User: The target is a murein hydrolase activator EnvC family protein from Gammaproteobacteria.

Target sequence: MQPFNASDRTRQGIRIRGRAGQTVTAVGDGQVVYSGGGLTGYGNLIIVKHNDQYLSVYGFNSRLLVAEGDQVKRGQAVAEVGQAVGGGGYLLHFEIRRDGTAVDPLRYLPSRS

Starting antibody Fv, with heavy (HC) and light (LC) chains each numbered sequentially: VH: QVQLQHSGGGLEQPGGSLRISCAASGFDIDDSLMSWVRQAPGKGLQWVSTIMRLLGIEHYADSVRGRFTVSRDTSKNMVYLQMNSLRVEDTALYYCVKFNQRNDFWGQGTLVTVSS VL: DIQMTQSPATLSVSPGETVTLSCRASQSVSNYLAWYRHKAGQAPMILVSGASTRVSGAPARFSGSGYGTEFTLTITSLQSEDFAVYYCLQYVDTSKTFGQGTKVEVK

Every structure and binding effect discussed here is a computational prediction, not a measurement.

Where does HC L33T with LC T94L stand against the starting design in predicted binding?

Reply: Behind it. In CDR-H1, Leu33 rests against target Tyr34 and Leu39, whereas the smaller threonine only grazes target Val33 and Glu68. In CDR-L3, Leu94 trades threonine's hydrogen bonds with target Thr40 for nonpolar contact with Leu39. Either change could be responsible, and the start remains the running best.

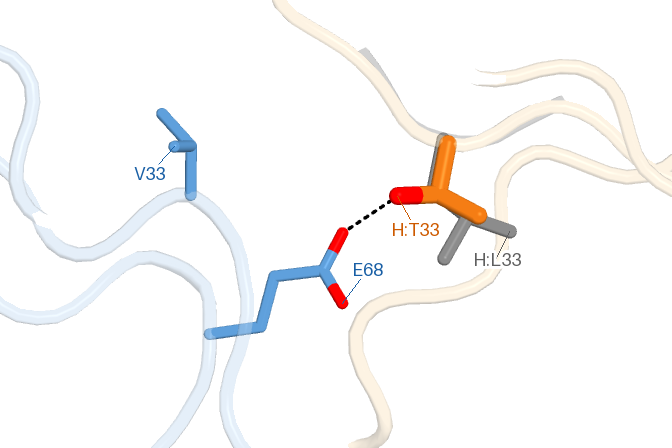
HC L33T near target Val33 and Glu68, with the old binder overlaid on the new pose (old side chain gray, new orange, target blue). Each close-up shows one of several predicted models, with close polar atoms joined by dashes; the text follows the consensus of the predictions, so the two can differ.

User: Estimate whether HC L33M/L55T improves, impairs or maintains binding.

Reply: It likely impairs it. HC Met33 preserves leucine's contacts, but in CDR-H2, Thr55 gives up leucine's fit against target Tyr42, Ile47 and Arg97. That lost packing probably outweighs a new salt bridge between HC Asp31 and target Lys49.

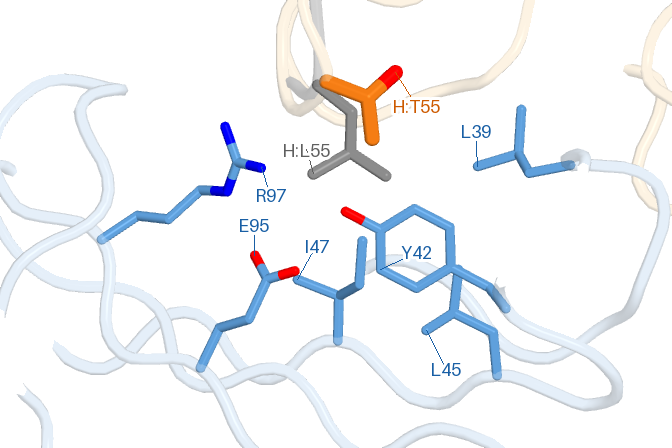
HC L55T beside target Tyr42, Ile47 and Arg97.

User: Does HC L54Y/Q101F with LC D93E/T94L do anything to binding?

Reply: Yes, it is predicted to weaken it greatly. HC Phe101 settles against target Gly37 and Gly38, but HC Tyr54 loses target Ile47, despite gaining a backbone bond to Arg97. At target Thr40, LC Glu93 makes little contact and LC Leu94 hydrogen-bonds only through its backbone. No single substitution can be blamed.

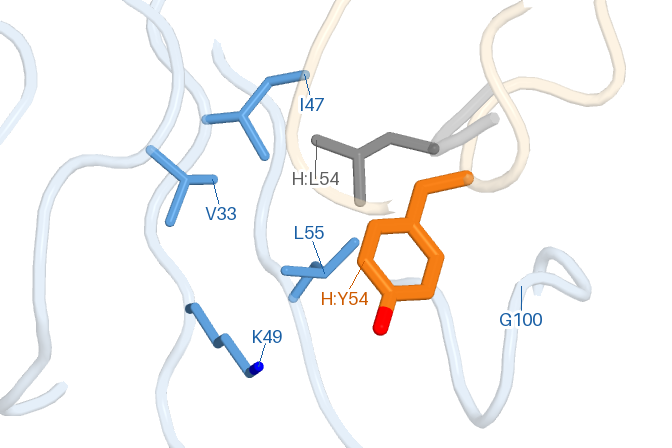
HC L54Y among target Val33, Ile47 and Leu55.

User: Is HC I57H with LC N31A/Y91S/T94M predicted to be the better binder?

Reply: No, it is predicted to be comparable, so the start stays. HC His57 eases off target Leu39, LC Ala31 drops a marginal contact, LC Ser91 loses tyrosine's packing against target Gly37 and Gly38, and LC Met94 forfeits the Thr40 bonds. New CDR-H3 contacts with target Gly36 and Gly38 may compensate.

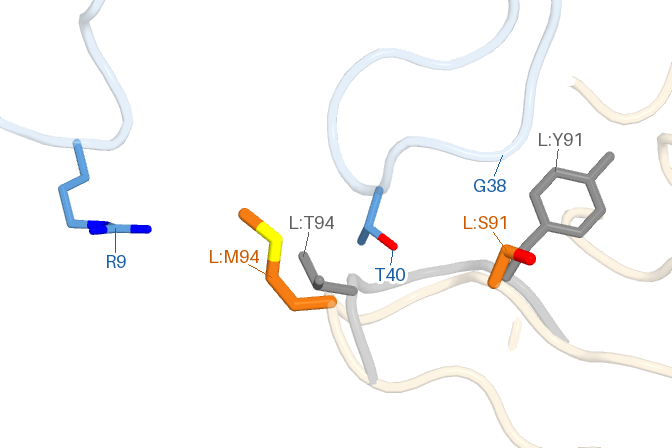
LC Y91S/T94M near target Gly38 and Thr40, with the old binder overlaid on the new pose.

User: Does HC L54Y/F99L with LC Y32F/D93L improve binding, or is it a liability?

Reply: It is a large predicted liability. HC Tyr54 again loses target Ile47, suggesting that a ring fits poorly where leucine sits. LC Leu93 draws back from target Thr40. HC Leu99 still just brushes target Tyr34, and Phe32 in CDR-L1 keeps tyrosine's contacts with target Gly43 and Asn44.

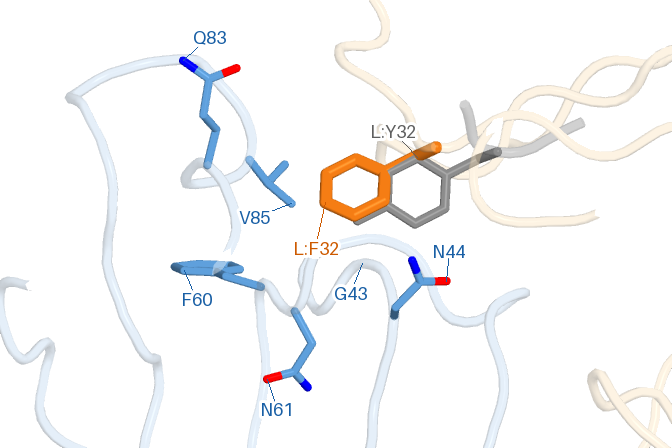
LC Y32F beside target Gly43 and Asn44.

User: Does HC D31A/L55E/K98Q with LC Y32H hold the target more tightly?

Reply: Seemingly not; its predicted grip loosens greatly. No reliable pose emerges, so the new contacts are unknown. Plausibly, HC Gln98 sacrifices lysine's salt bridge with target Glu68, while HC Glu55 brings charge to the largely nonpolar surface of target Tyr42 and Ile47.

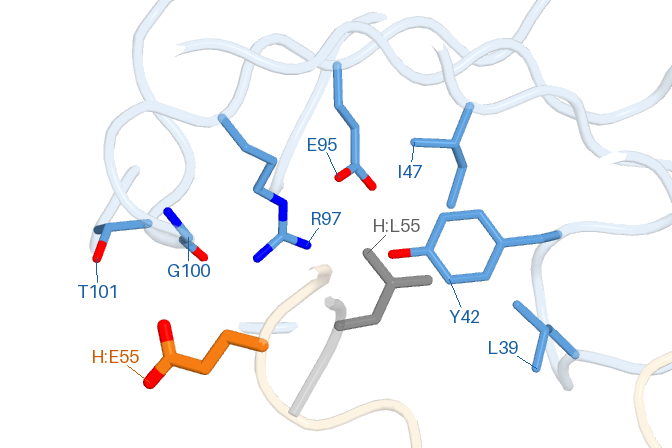
HC L55E near target Tyr42, Ile47 and Arg97.

User: Where does HC L55V with LC Y91M stand relative to the running best?

Reply: Behind it, by prediction. HC Val55 adds a backbone bond to target Arg97 but loses Tyr42 and Ile47. As with threonine, its reach appears too short. LC Met91 keeps target Gly38 but loses Gly37, perhaps because a flat ring covers exposed glycine backbone better.

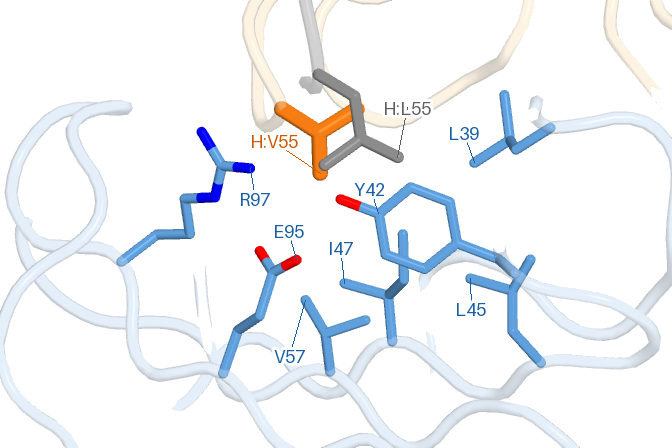
HC L55V near target Tyr42, Ile47 and Arg97.

User: What is the estimate for HC L33R/M52I: improved, impaired or maintained binding?

Reply: Likely much impaired, and the pose is too uncertain to interpret. Both original residues lie against target Tyr34 and Leu39, a hydrophobic patch that may reject arginine's charge or isoleucine's branching.

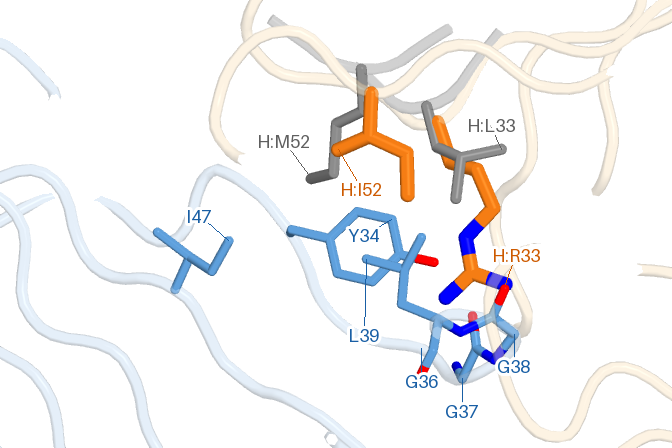
HC L33R/M52I overlaid on the earlier pose, near target Tyr34 and Leu39.

User: Does HC I57E with LC T94S affect binding at all?

Reply: Yes, it is predicted to strengthen it, and this candidate becomes the running best. HC Glu57 still leans on target Leu39. LC Ser94 retains a hydroxyl and the hydrogen bonds to target Thr40's side chain and backbone. These unchanged contacts do not explain the gain.

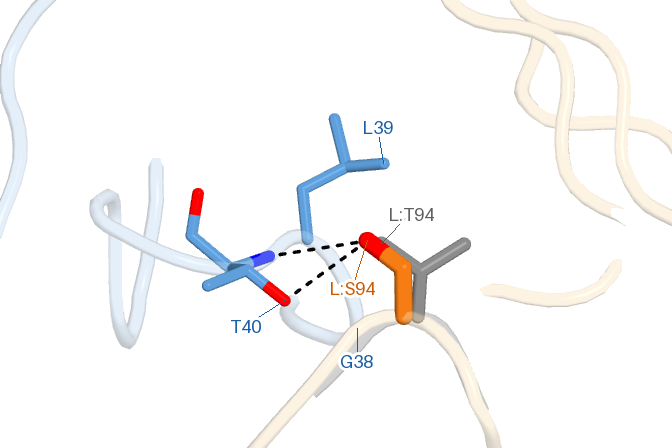
LC T94S beside target Leu39 and Thr40.

User: Is HC R102F predicted to be the better binder here?

Reply: No, it is predicted to be worse. In CDR-H3, Arg102 hydrogen-bonds to target Ser35 and the Val66 backbone while touching Gly36 and Leu64. Phenylalanine cannot form those bonds and keeps only Leu64, which apparently is not enough in this background.

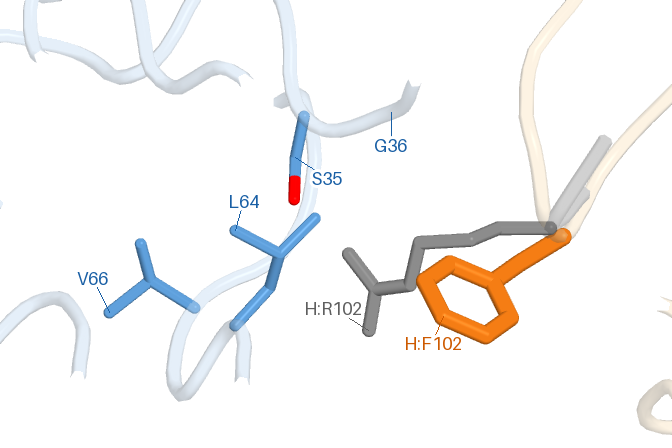
HC R102F among target Ser35, Gly36, Leu64 and Val66.

User: Is HC R102H with LC Y32R an improvement or a liability?

Reply: A predicted liability. HC His102 only skims target Ser35, replacing neither arginine's bonds nor its packing. LC Arg32 loses tyrosine's close contact with target Gly43, and LC Tyr91 slips off target Gly38.

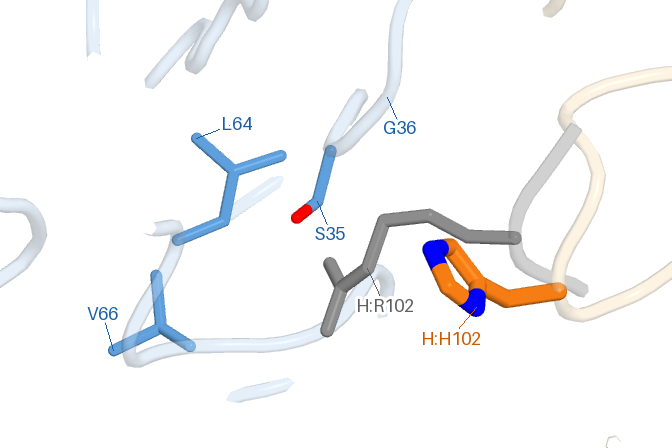
HC R102H near target Ser35 and Leu64.

User: Does HC L54K/E57Q with LC Y32F/S94N grip the target more tightly?

Reply: Seemingly not; its modelled hold is far looser. HC Lys54 keeps target Leu55 and reaches Gly100, but abandons Val33 and Ile47, a hydrophobic surface probably ill suited to charge. HC Gln57 stays on target Leu39, LC Phe32 shifts from target Gly43 to Asn44, and LC Asn94 loses its own backbone bond to target Thr40.

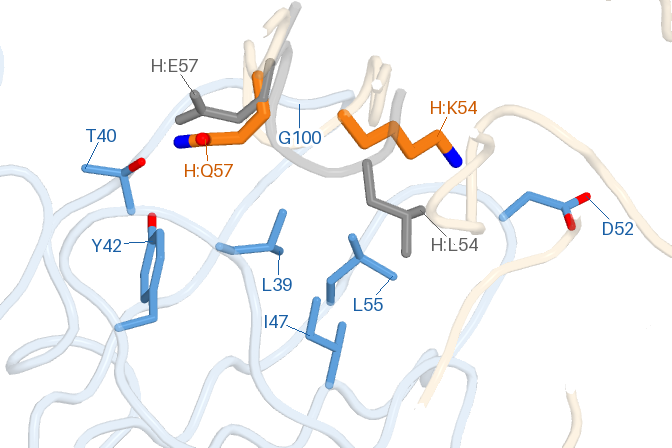
HC L54K/E57Q near target Leu39, Ile47 and Leu55.

User: Where does LC Y32F/V92L stand against the running best?

Reply: Behind it in predicted binding. LC Phe32 touches target Asn44 as well as Gly43, while LC Leu92 loses valine's faint contact with target Val85. Such small shifts do not account for the drop.

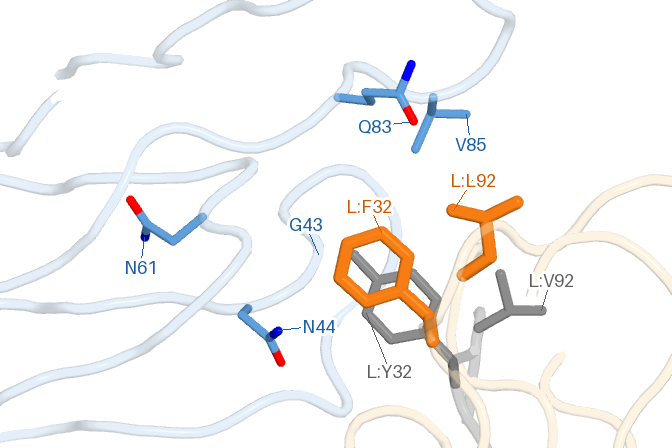
LC Y32F/V92L near target Gly43, Asn44 and Val85.

User: Estimate whether LC D93E improves, impairs or maintains binding.

Reply: It likely improves it, and is carried into the running best. The longer glutamate keeps the charge but merely brushes target Gly38 and Thr40, whereas aspartate sits against Thr40. The substitution alone earns the gain, though its contacts do not show why.

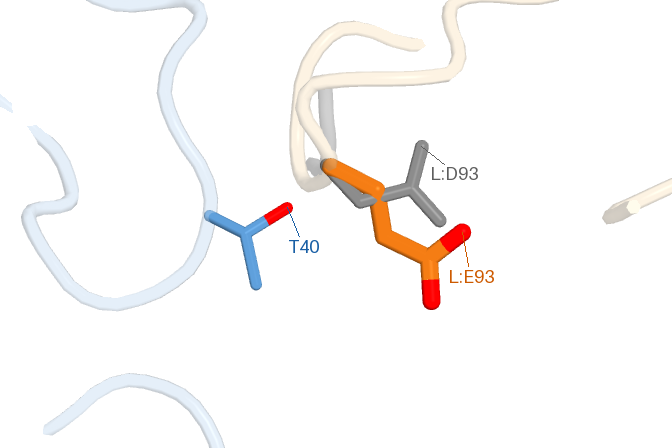
LC D93E beside target Thr40.

User: Does HC I29V/R102F with LC Y32F/V92L change binding?

Reply: Yes, it is predicted to strengthen it, making this the running best. HC Phe102 sheds arginine's hydrogen bonds but now covers target Gly36 as well as Leu64. LC Phe32 keeps target Gly43 and Asn44, losing Val85 and a bond to Asn44's backbone. LC Leu92 stays peripheral, and HC position 29 has no steady target contact before or after. HC R102F and LC Y32F/V92L each fare worse in earlier candidates, so the combination, HC Val29 or the LC Glu93 background may matter.

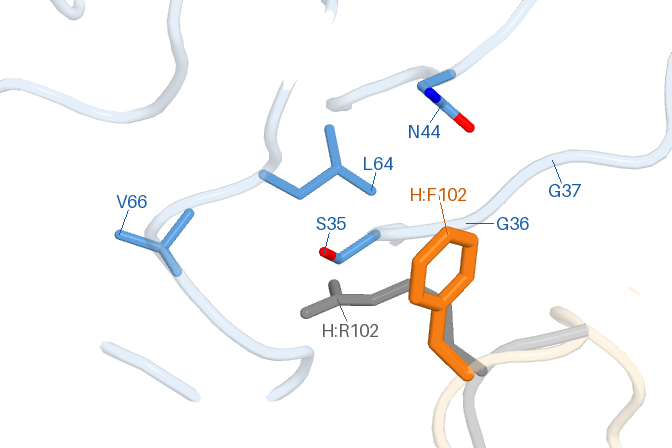
HC R102F among target Ser35, Gly36, Leu64 and Val66.

User: Is HC L55E with LC F32M/E93L/S94T predicted to bind better?

Reply: No, it is predicted to be far worse, with no dependable pose. Both candidates carrying HC Glu55 end this way, suggesting that charge is a poor replacement for leucine against target Tyr42 and Ile47. The accompanying substitutions leave that unproven.

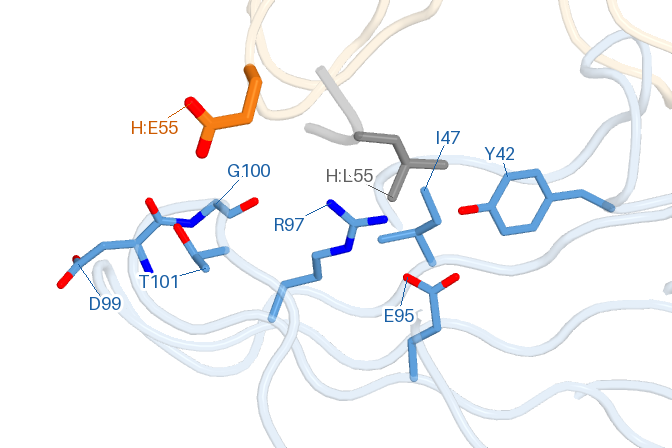
HC L55E overlaid on the earlier pose, near target Tyr42, Ile47 and Arg97.

User: Does HC D31T with LC S94L improve binding, or is it a liability?

Reply: It is a severe predicted liability. HC Thr31 still touches target Val33 but loses the salt bridge with Lys49. LC Leu94 lies against target Leu39 and Thr40, hydrogen-bonding only through its backbone, and LC Tyr91 loses its backbone bond to target Gly38. The added packing probably cannot repay these polar losses.

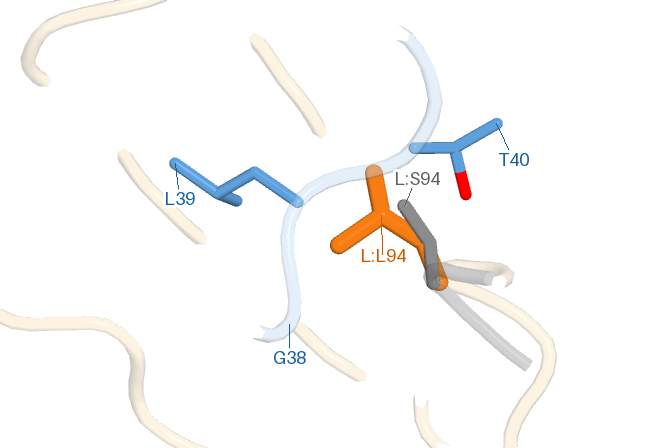
LC S94L beside target Gly38, Leu39 and Thr40.

User: Which design is best overall, and what does this target want from a binder?

Reply: The best carries HC I29V/I57E/R102F and LC Y32F/V92L/D93E/T94S. It is predicted to bind far better than the start, with a confidently modelled interface.

Final sequence: VH: QVQLQHSGGGLEQPGGSLRISCAASGFDVDDSLMSWVRQAPGKGLQWVSTIMRLLGEEHYADSVRGRFTVSRDTSKNMVYLQMNSLRVEDTALYYCVKFNQFNDFWGQGTLVTVSS VL: DIQMTQSPATLSVSPGETVTLSCRASQSVSNFLAWYRHKAGQAPMILVSGASTRVSGAPARFSGSGYGTEFTLTITSLQSEDFAVYYCLQYLESSKTFGQGTKVEVK

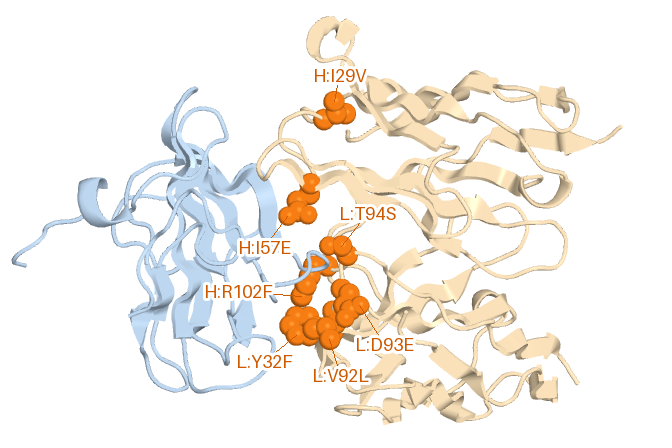
The final complex, with the target pale blue, the binder pale orange and side chains differing from the start as orange spheres.

The predictions favor a hydrophobic core: HC Leu33 and Met52 at the target's Tyr34–Leu39 patch, HC Leu54 against target Val33, Ile47 and Leu55, and HC Leu55 against target Tyr42, Ile47 and Arg97.

Around it, they favor polar partners: HC Asp31 for target Lys49, HC Lys98 and Asn100 for target Glu68, LC Lys96 for target Gly38's backbone, and a small hydroxyl at LC 94 for target Thr40. Glutamate suits HC 57 and LC 93. Aromatic rings at LC 32 and 91 cover the target's glycine-rich loop, while phenylalanine at HC 102, against target Gly36 and Leu64, succeeds only in the final combination.

They disfavor charge or shorter side chains at HC 33 and 55, tyrosine or lysine at HC 54, and leucine at LC 94, although all of these are tested only alongside other substitutions.